Designing a minibinder for a DUF5655 domain-containing protein

The starting design is a 65-residue minibinder that lays two helices against a DUF5655 domain-containing protein from Actinomycetes, possibly just one domain of it.

Target sequence: MSEMDTAPGIAARCRADGGLTEATLGELRDELGYRKLGRWVLAEIAETLKATGLGFFPSHRLNAELNTEPRQWQTVWIYARDGGSRARVIDAVLQPDDCDVRAELDVIGTKNLAALTPQQRLDRIKEIVDA

Starting binder: NEEEEEEDEDDDDGDRELRRALRQVEELIERAKAAGPEAADILADLRILYPSIREQLAARRAARA

Modelled complex:
């Protein structure tokens, strides 16, 4: 079965936008086939995003205990959790207990990104791939 | 004079981690600005993350009664 035929369109949109896109709760609700943003619909949206390899923030907007009056124009940011550097930076910021934040800061440069020439950045990427 | 915001020392661990994340993002933003155009994508992502984390912290604090 093709995942693309049954997956939410937000995954395709996120990939087309380079791994980070913004979506309204109304769009996400409509993609799942619901007509209103009930408290269980928020949880269903969050679980569907996770099941398709996507993360989102801020987390409270899909948490019915914190977003008790959801509105269709509210948005969440959705990112592809594909193991790339963008995803790892976002995850390190959002989930510091689950990630080595110091290692992700080294990717950005704890001193200064300008201190790494383009060649030095390529060398570091090669070291990660070859490890 | 490090604890300038001591209005609620009973914050749970989630609040503390979010405030730590905010300080880390502030530092990363300044470093990305100094790094110039090669860090532009990272800077854009960080500028999206920062207000989102602030909102998350505010929502958690508002929910505690």
């Amino acid at each position: 079965m093709s995942e693309m035929d049954t997956a939410p369109g937000i995954a395709a949109r996120c990939r087309a936008d380079g791994g980070l896109t913004e979506a309204t709760l109304g769009e996400l609700r409509d993609e799942l086939g619901y007509r209103k943003l009930g408290r269980w619909v928020l949880a269903e949206i969050a679980e569907t995003l996770k099941a398709t390899g996507l993360g989102f923030f801020p987390s409270h907007r899909l948490n019915a205990e914190l977003n008790t009056e959801p509105r269709q124009w509210q948005t969440v940011w959705i990112y592809a959790r594909d193991g790339g550097s963008r995803a790892r930076v976002i995850d390190a910021v959002l989930q510091p207990d689950d990630c080595d934040v110091r290692a992700e800061l080294d990717v950005i440069g704890t001193k200064n990104l300008a201190a790494l020439t383009p060649q030095q950045r390529l060398d570091r990427i090669k070291e990660i791939v070859d490890a | 004079n490090e604890e300038e915001e001591e209005e609620d020392e009973d914050d749970d661990d989630g609040d503390r981690e979010l405030r730590r994340a905010l300080r880390q993002v502030e530092e990363l933003i300044e470093r990305a600005k100094a790094a110039g155009p090669e860090a532009a994508d990272i800077l854009a992502d960080l500028r999206i993350l920062y207000p989102s984390i602030r909102e998350q912290l505010a929502a958690r604090r508002a929910a505690r009664a």

On the binder's first helix, V25 and L28 rest on target V93 and L105. On its second, I48 and L49 cover a hydrophobic patch around target F57, flanked by salt bridges from D45 to target R86 and from E55 to target R61. All structures here, and all verdicts on binding, are computed rather than measured. Each step makes substitutions in the current lead, the best design so far, and is compared with it.

1. Binder L49 sits against target F57, I90, V93 and L94, while A63 grazes target L66. How would binding shift with L49I/A63V? It would probably weaken greatly, so the starting design stays. The variant has no reliable pose. Isoleucine branches closer to the backbone than leucine and may fit the patch poorly, though A63V could share the blame.

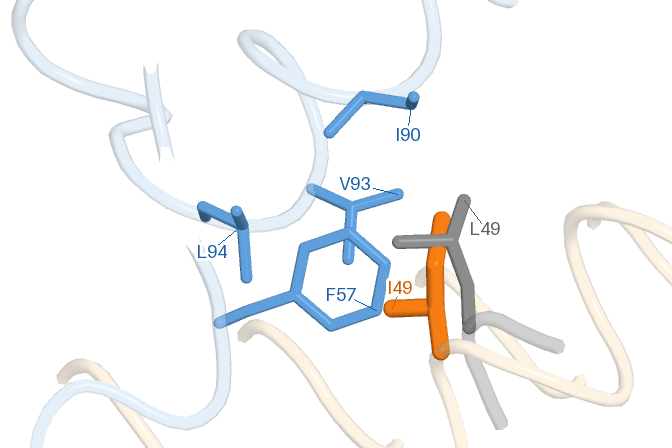
L49I beside target F57, I90, V93 and L94, with the old side chain gray, the new one orange and target residues blue. Dashes in these pictures mark polar contacts in a single prediction; some don't hold up in repeat predictions, and the text doesn't count them.

2. Binder V25 leans on target V93, and A34 has no lasting contact. Is the V25Y/A34T variant going to bind worse? Yes, far worse by prediction, and it is dropped. No convincing complex forms in the model, perhaps because a tyrosine ring needs more room than V93 leaves.

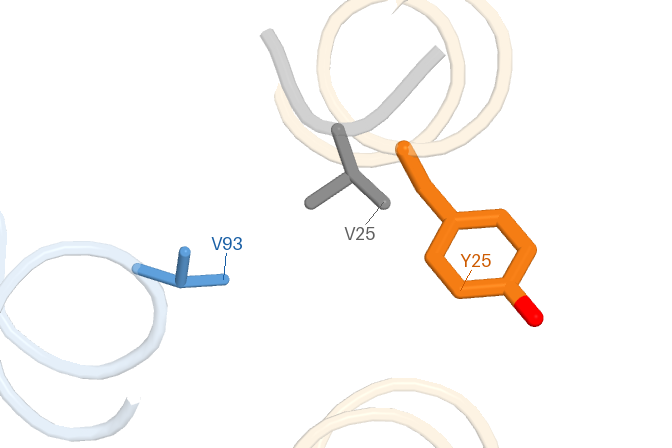
V25Y near target V93, overlaid on the starting pose.

3. Binder D45 pairs with target R86, while loop residue A39 makes no steady contact. What is A39S/D45I likely to do to binding? Likely little, and the lead is unchanged. S39 stays clear of the target, and I45 lies against target R86 and I90. Nonpolar contact may make up for the lost salt bridge.

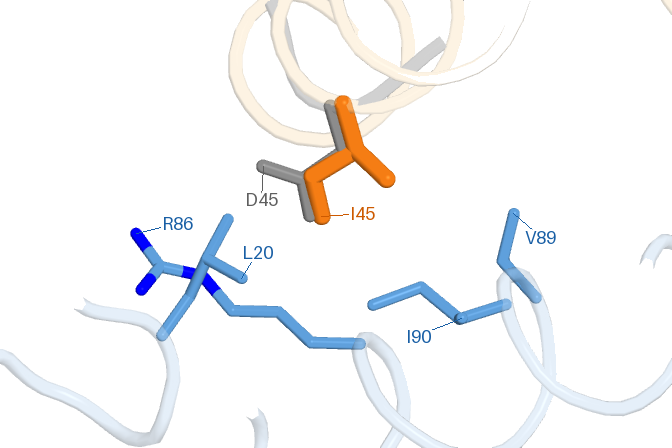
D45I among target L20, R86, V89 and I90.

4. D45S/A59N alters the same partner of target R86, along with an alanine resting on target H60. Is this a favourable change? No, it is predicted to be unfavourable and is set aside. The binder's placement becomes uncertain. Serine plausibly supplies neither aspartate's charge nor isoleucine's packing, but the effect of A59N cannot be separated.

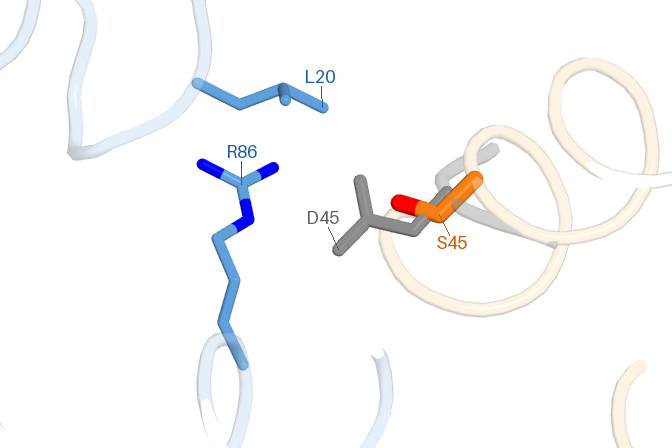
D45S near target L20 and R86, overlaid on the starting pose.

5. D45R/L49M replaces the acid facing target R86 and the leucine on target F57, I90, V93 and L94. What happens to predicted affinity? It falls steeply, and the lead stands. The model finds no dependable pose. Arginine could repel R86, and flexible methionine may fill the patch less snugly.

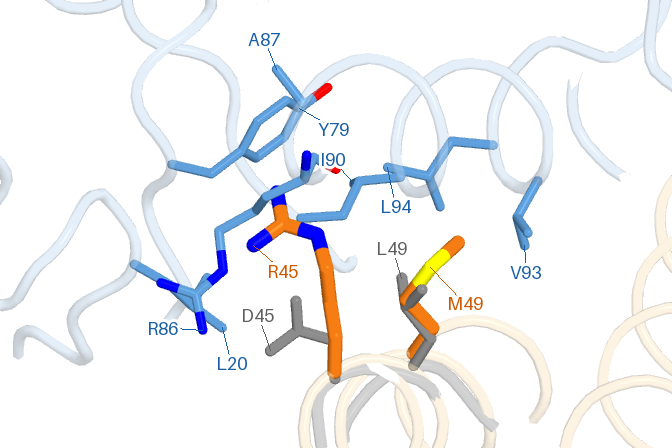
D45R/L49M with target residues including R86, I90, V93 and L94, overlaid on the starting pose.

6. Binder V25 and L28 meet target V93 and L105, respectively. Is V25A/L28A an improvement or a regression? It is a large predicted improvement and becomes the current lead. The binder shifts: A25 keeps contact with V93, while A28 only brushes target V89, L105 and I108. Binder Q24 now reaches V93, and R31 lies against L105 and hydrogen-bonds to its backbone. Together, the alanines seem to let the helix settle into a better position.

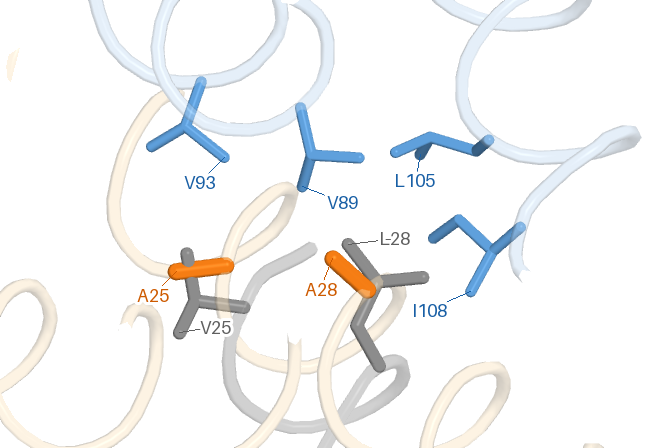
V25A/L28A facing target V89, V93, L105 and I108.

7. Binder L46 touches target V89. Q56 lies against target S59 and H60 and hydrogen-bonds to S59, including its backbone. How would binding respond to L46Y/Q56F? It would likely weaken sharply, so neither is kept. No trustworthy pose emerges. Phenylalanine cannot make those hydrogen bonds, and either ring might crowd the interface.

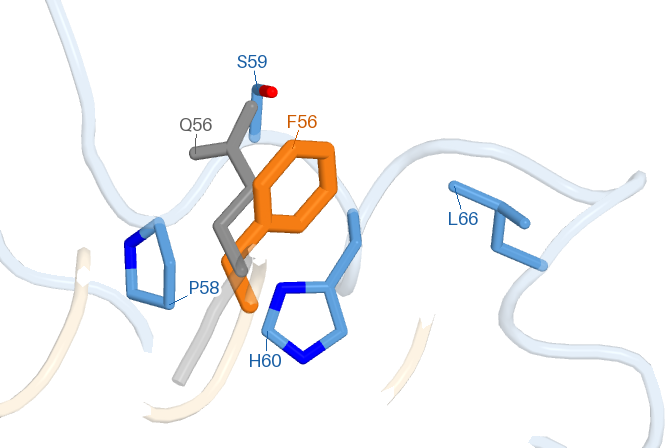
Q56F near target P58, S59, H60 and L66, overlaid on the lead's pose.

8. Binder A21 just skims target V93, and Q56 hydrogen-bonds to target S59. Will A21Q/Q56D bind worse? No, it is predicted to bind better, and it takes the lead. Q21 packs against target V93 and L94 and hydrogen-bonds to the L94 backbone. D56 keeps the S59 bonds and adds contact with target P58 and a bond to the H60 backbone. Binder E38 also meets target G109. Aspartate probably suits the backbone NH groups where this target helix begins, though either substitution may drive the gain.

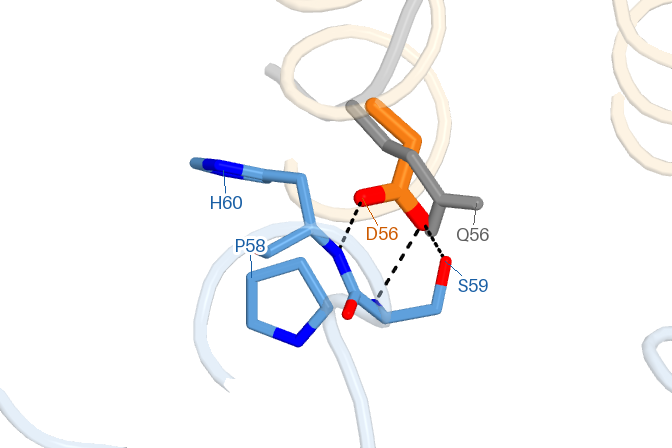
Q56D beside target P58, S59 and H60.

9. Binder S52 rests on target P58, and D56 grips target P58, S59 and H60. What is S52A/D56E likely to do? It likely diminishes binding and is not adopted. A52 touches target F57 and P58. E56 still bonds to S59 but loses P58 and the H60 backbone bond, suggesting that glutamate is too long for the site.

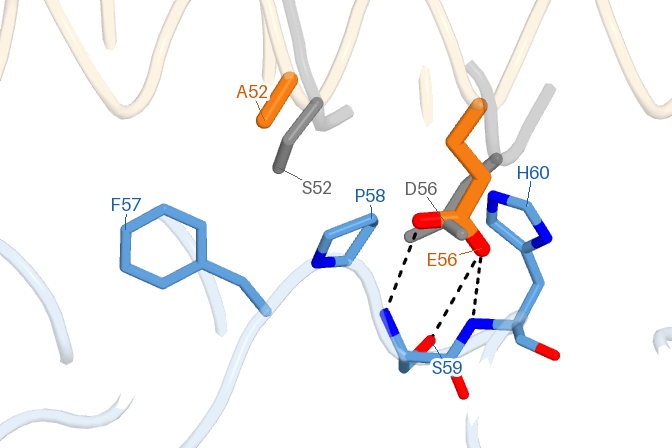
S52A/D56E against target F57, P58, S59 and H60.

10. Binder L49 covers target F57, I90, V93 and L94, and E55 pairs with target R61. Would L49N/E55T favour binding? No, the prediction is strongly unfavourable, and the lead holds. The variant cannot be placed with confidence. Putting a polar amide in a hydrophobic patch is probably costly, and threonine cannot maintain the salt bridge.

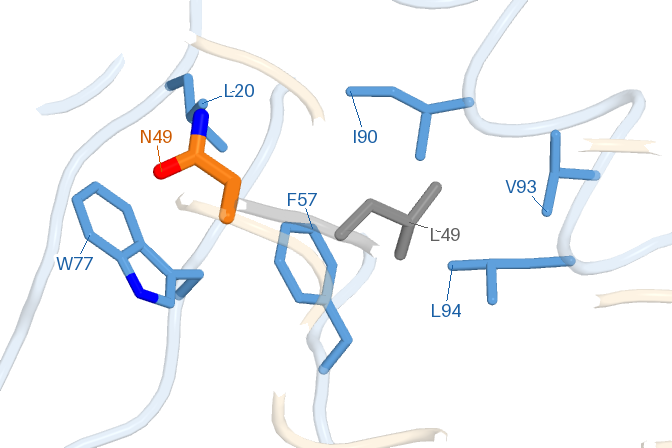
L49N with target residues including F57, I90, V93 and L94, overlaid on the lead's pose.

11. Binder Q24 contacts target V93 and V101, while E38 contacts target G109 and K111. How does predicted affinity change with Q24V/E38D? It rises, and both substitutions are carried forward. V24 touches the same valines, and D38 keeps G109 but loses K111. Added contacts do not explain the gain; valine may simply match its nonpolar neighbours better than glutamine does.

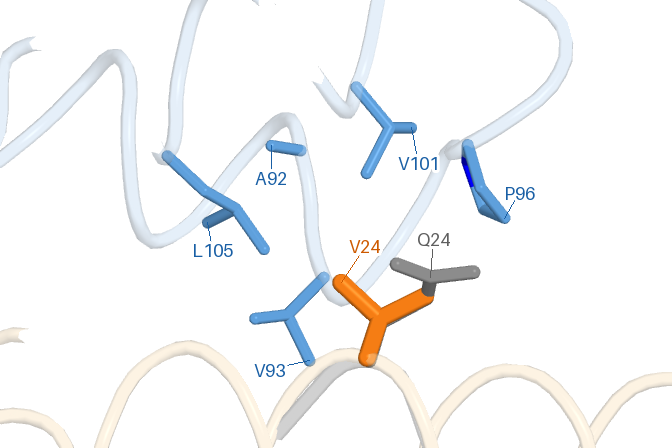
Q24V among target A92, V93, P96, V101 and L105.

12. Binder A28 lightly touches target V89, L105 and I108, and S52 sits on target F57 and P58. Is A28F/S52A an advance or a setback? Neither: it is predicted to be on par, and the lead remains. A52 keeps the serine's partners. F28 spreads across target V89, A92, V93, E104, L105 and I108, and binder R31 gains target G109. However, binder Q21, D38 and D41 lose contact with target V93, G109 and R86, respectively, so gains and losses may cancel.

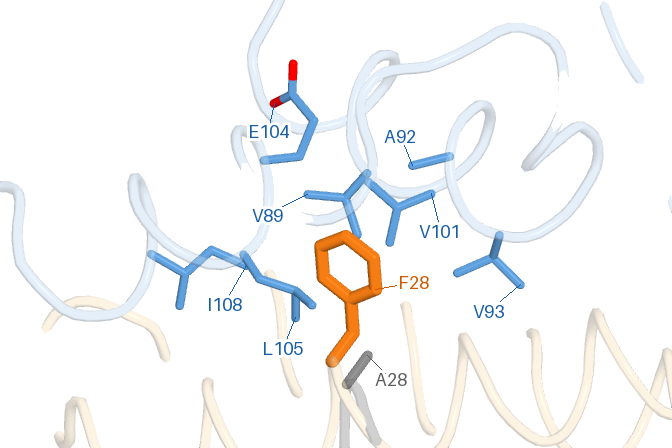
A28F among target V89, A92, V93, V101, E104, L105 and I108.

13. Binder Q21 bonds to the backbone of target L94, and D56 to that of target S59 and H60. How would binding shift with Q21A/D56Q, which restores the starting residues? It would likely weaken, so Q21 and D56 stay. A21 touches only target V93, Q56 keeps only its S59 bonds, and binder D38 leaves target G109. This supports the pair from step 8 without showing which member matters more.

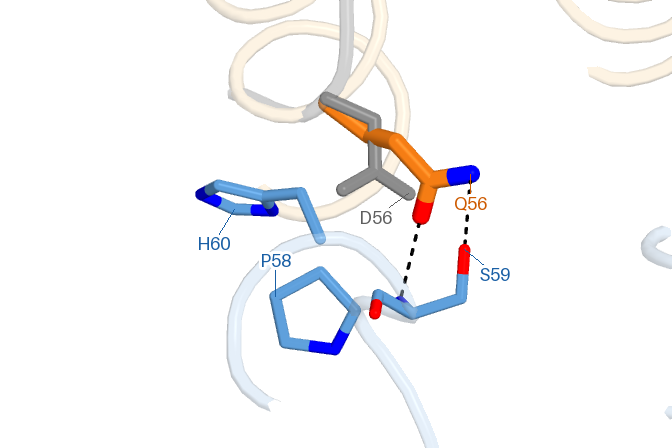
D56Q beside target P58, S59 and H60.

14. Binder L46 rests on target V89, and D56 nestles against target P58, S59 and H60. Is L46E/D56K going to bind worse? Yes, it is expected to bind much worse and is discarded. Its pose is unresolved. Glutamate would put charge against a nonpolar valine, while lysine's side chain cannot accept hydrogen bonds from the target backbone.

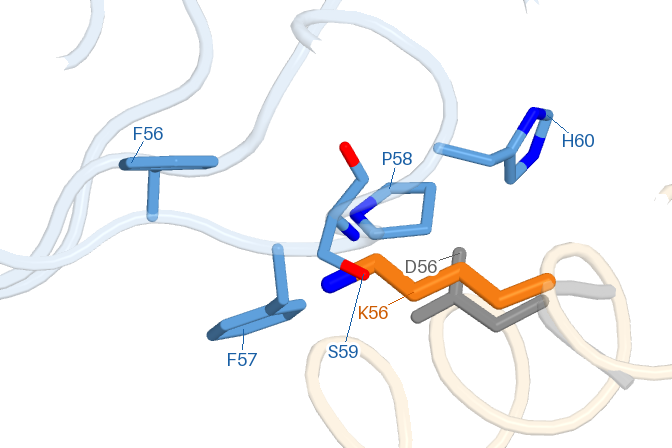
D56K near target F56, F57, P58, S59 and H60, overlaid on the lead's pose.

15. Binder E27 lies on target L105, and A28 grazes target V89, L105 and I108. What might E27M/A28F do to binding? Probably next to nothing, leaving the lead in place. M27 stays on L105, and F28 makes the same broad contact as in step 12. Binder R31 loses its salt bridge to target D106, while D38 and D41 lose target G109 and R86. The ring again appears to fit at the expense of contacts elsewhere.

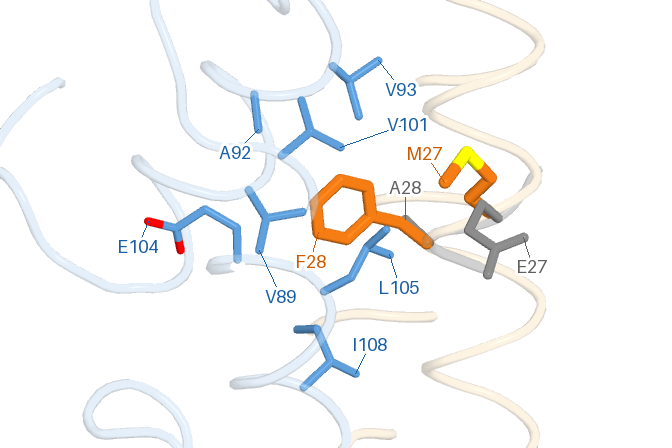
E27M/A28F with target residues including V89, V93, L105 and I108.

16. Binder A28 brushes target V89, L105 and I108, while D56 bonds to target S59 and H60. Is A28L/D56E favourable? No, predicted binding declines, and the lead is retained. L28 touches only L105, and E56 keeps just the S59 backbone among its hydrogen-bond partners. Binder D45 gains packing against target R86, but the R31, D38 and D41 contacts lost in step 15 disappear here too. Both glutamate variants lack the H60 backbone bond, which points to length at position 56, although leucine may contribute.

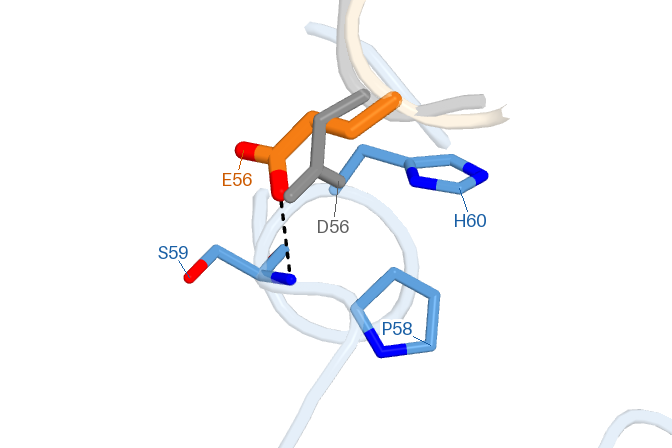
D56E beside target P58, S59 and H60.

The best design overall comes from step 11 and carries A21Q/Q24V/V25A/L28A/E38D/Q56D. It is predicted to bind far better than the start, with a confidently modelled interface.

Final binder: NEEEEEEDEDDDDGDRELRRQLRVAEEAIERAKAAGPDAADILADLRILYPSIREDLAARRAARA

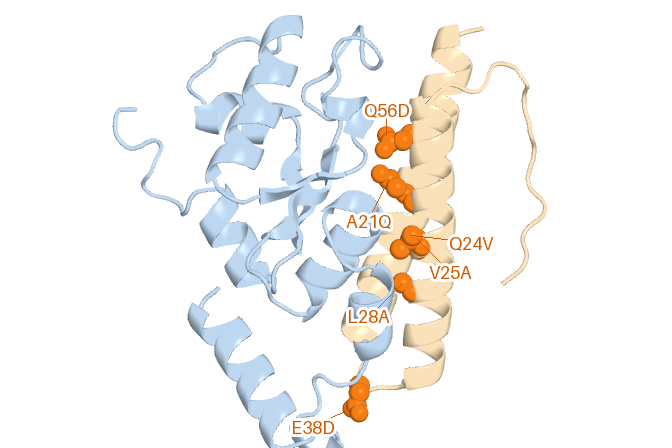
The final complex, with the target pale blue, the binder pale orange and side chains that differ from the start as orange spheres.

What does this target want from a binder? The predictions favor a hydrophobic core on the second helix, with I48 on target F57 and W77, L46 on target V89, and L49 on target F57, I90, V93 and L94. Every variant replacing L46 or L49 fares far worse, though each also carries another substitution.

On the first helix, they favor compact nonpolar residues facing target V93, V101 and L105: valine at 24 and alanine at 25 and 28. Phenylalanine at 28 is tolerated without a net gain, while tyrosine at 25 looks best avoided.

Around this core, the favored design uses polar groups that reach the target backbone: Q21 to L94, R31 to L105, and D56 to S59 and H60. Longer, aromatic or positive side chains at binder position 56 are disfavored in the combinations tried. Complementary charges complete the modelled interface, with binder R20, R31, D45 and E55 pairing with target D97, D106, R86 and R61, respectively. Position 45 also appears to accept isoleucine, but the predictions argue against the variants with serine or arginine there.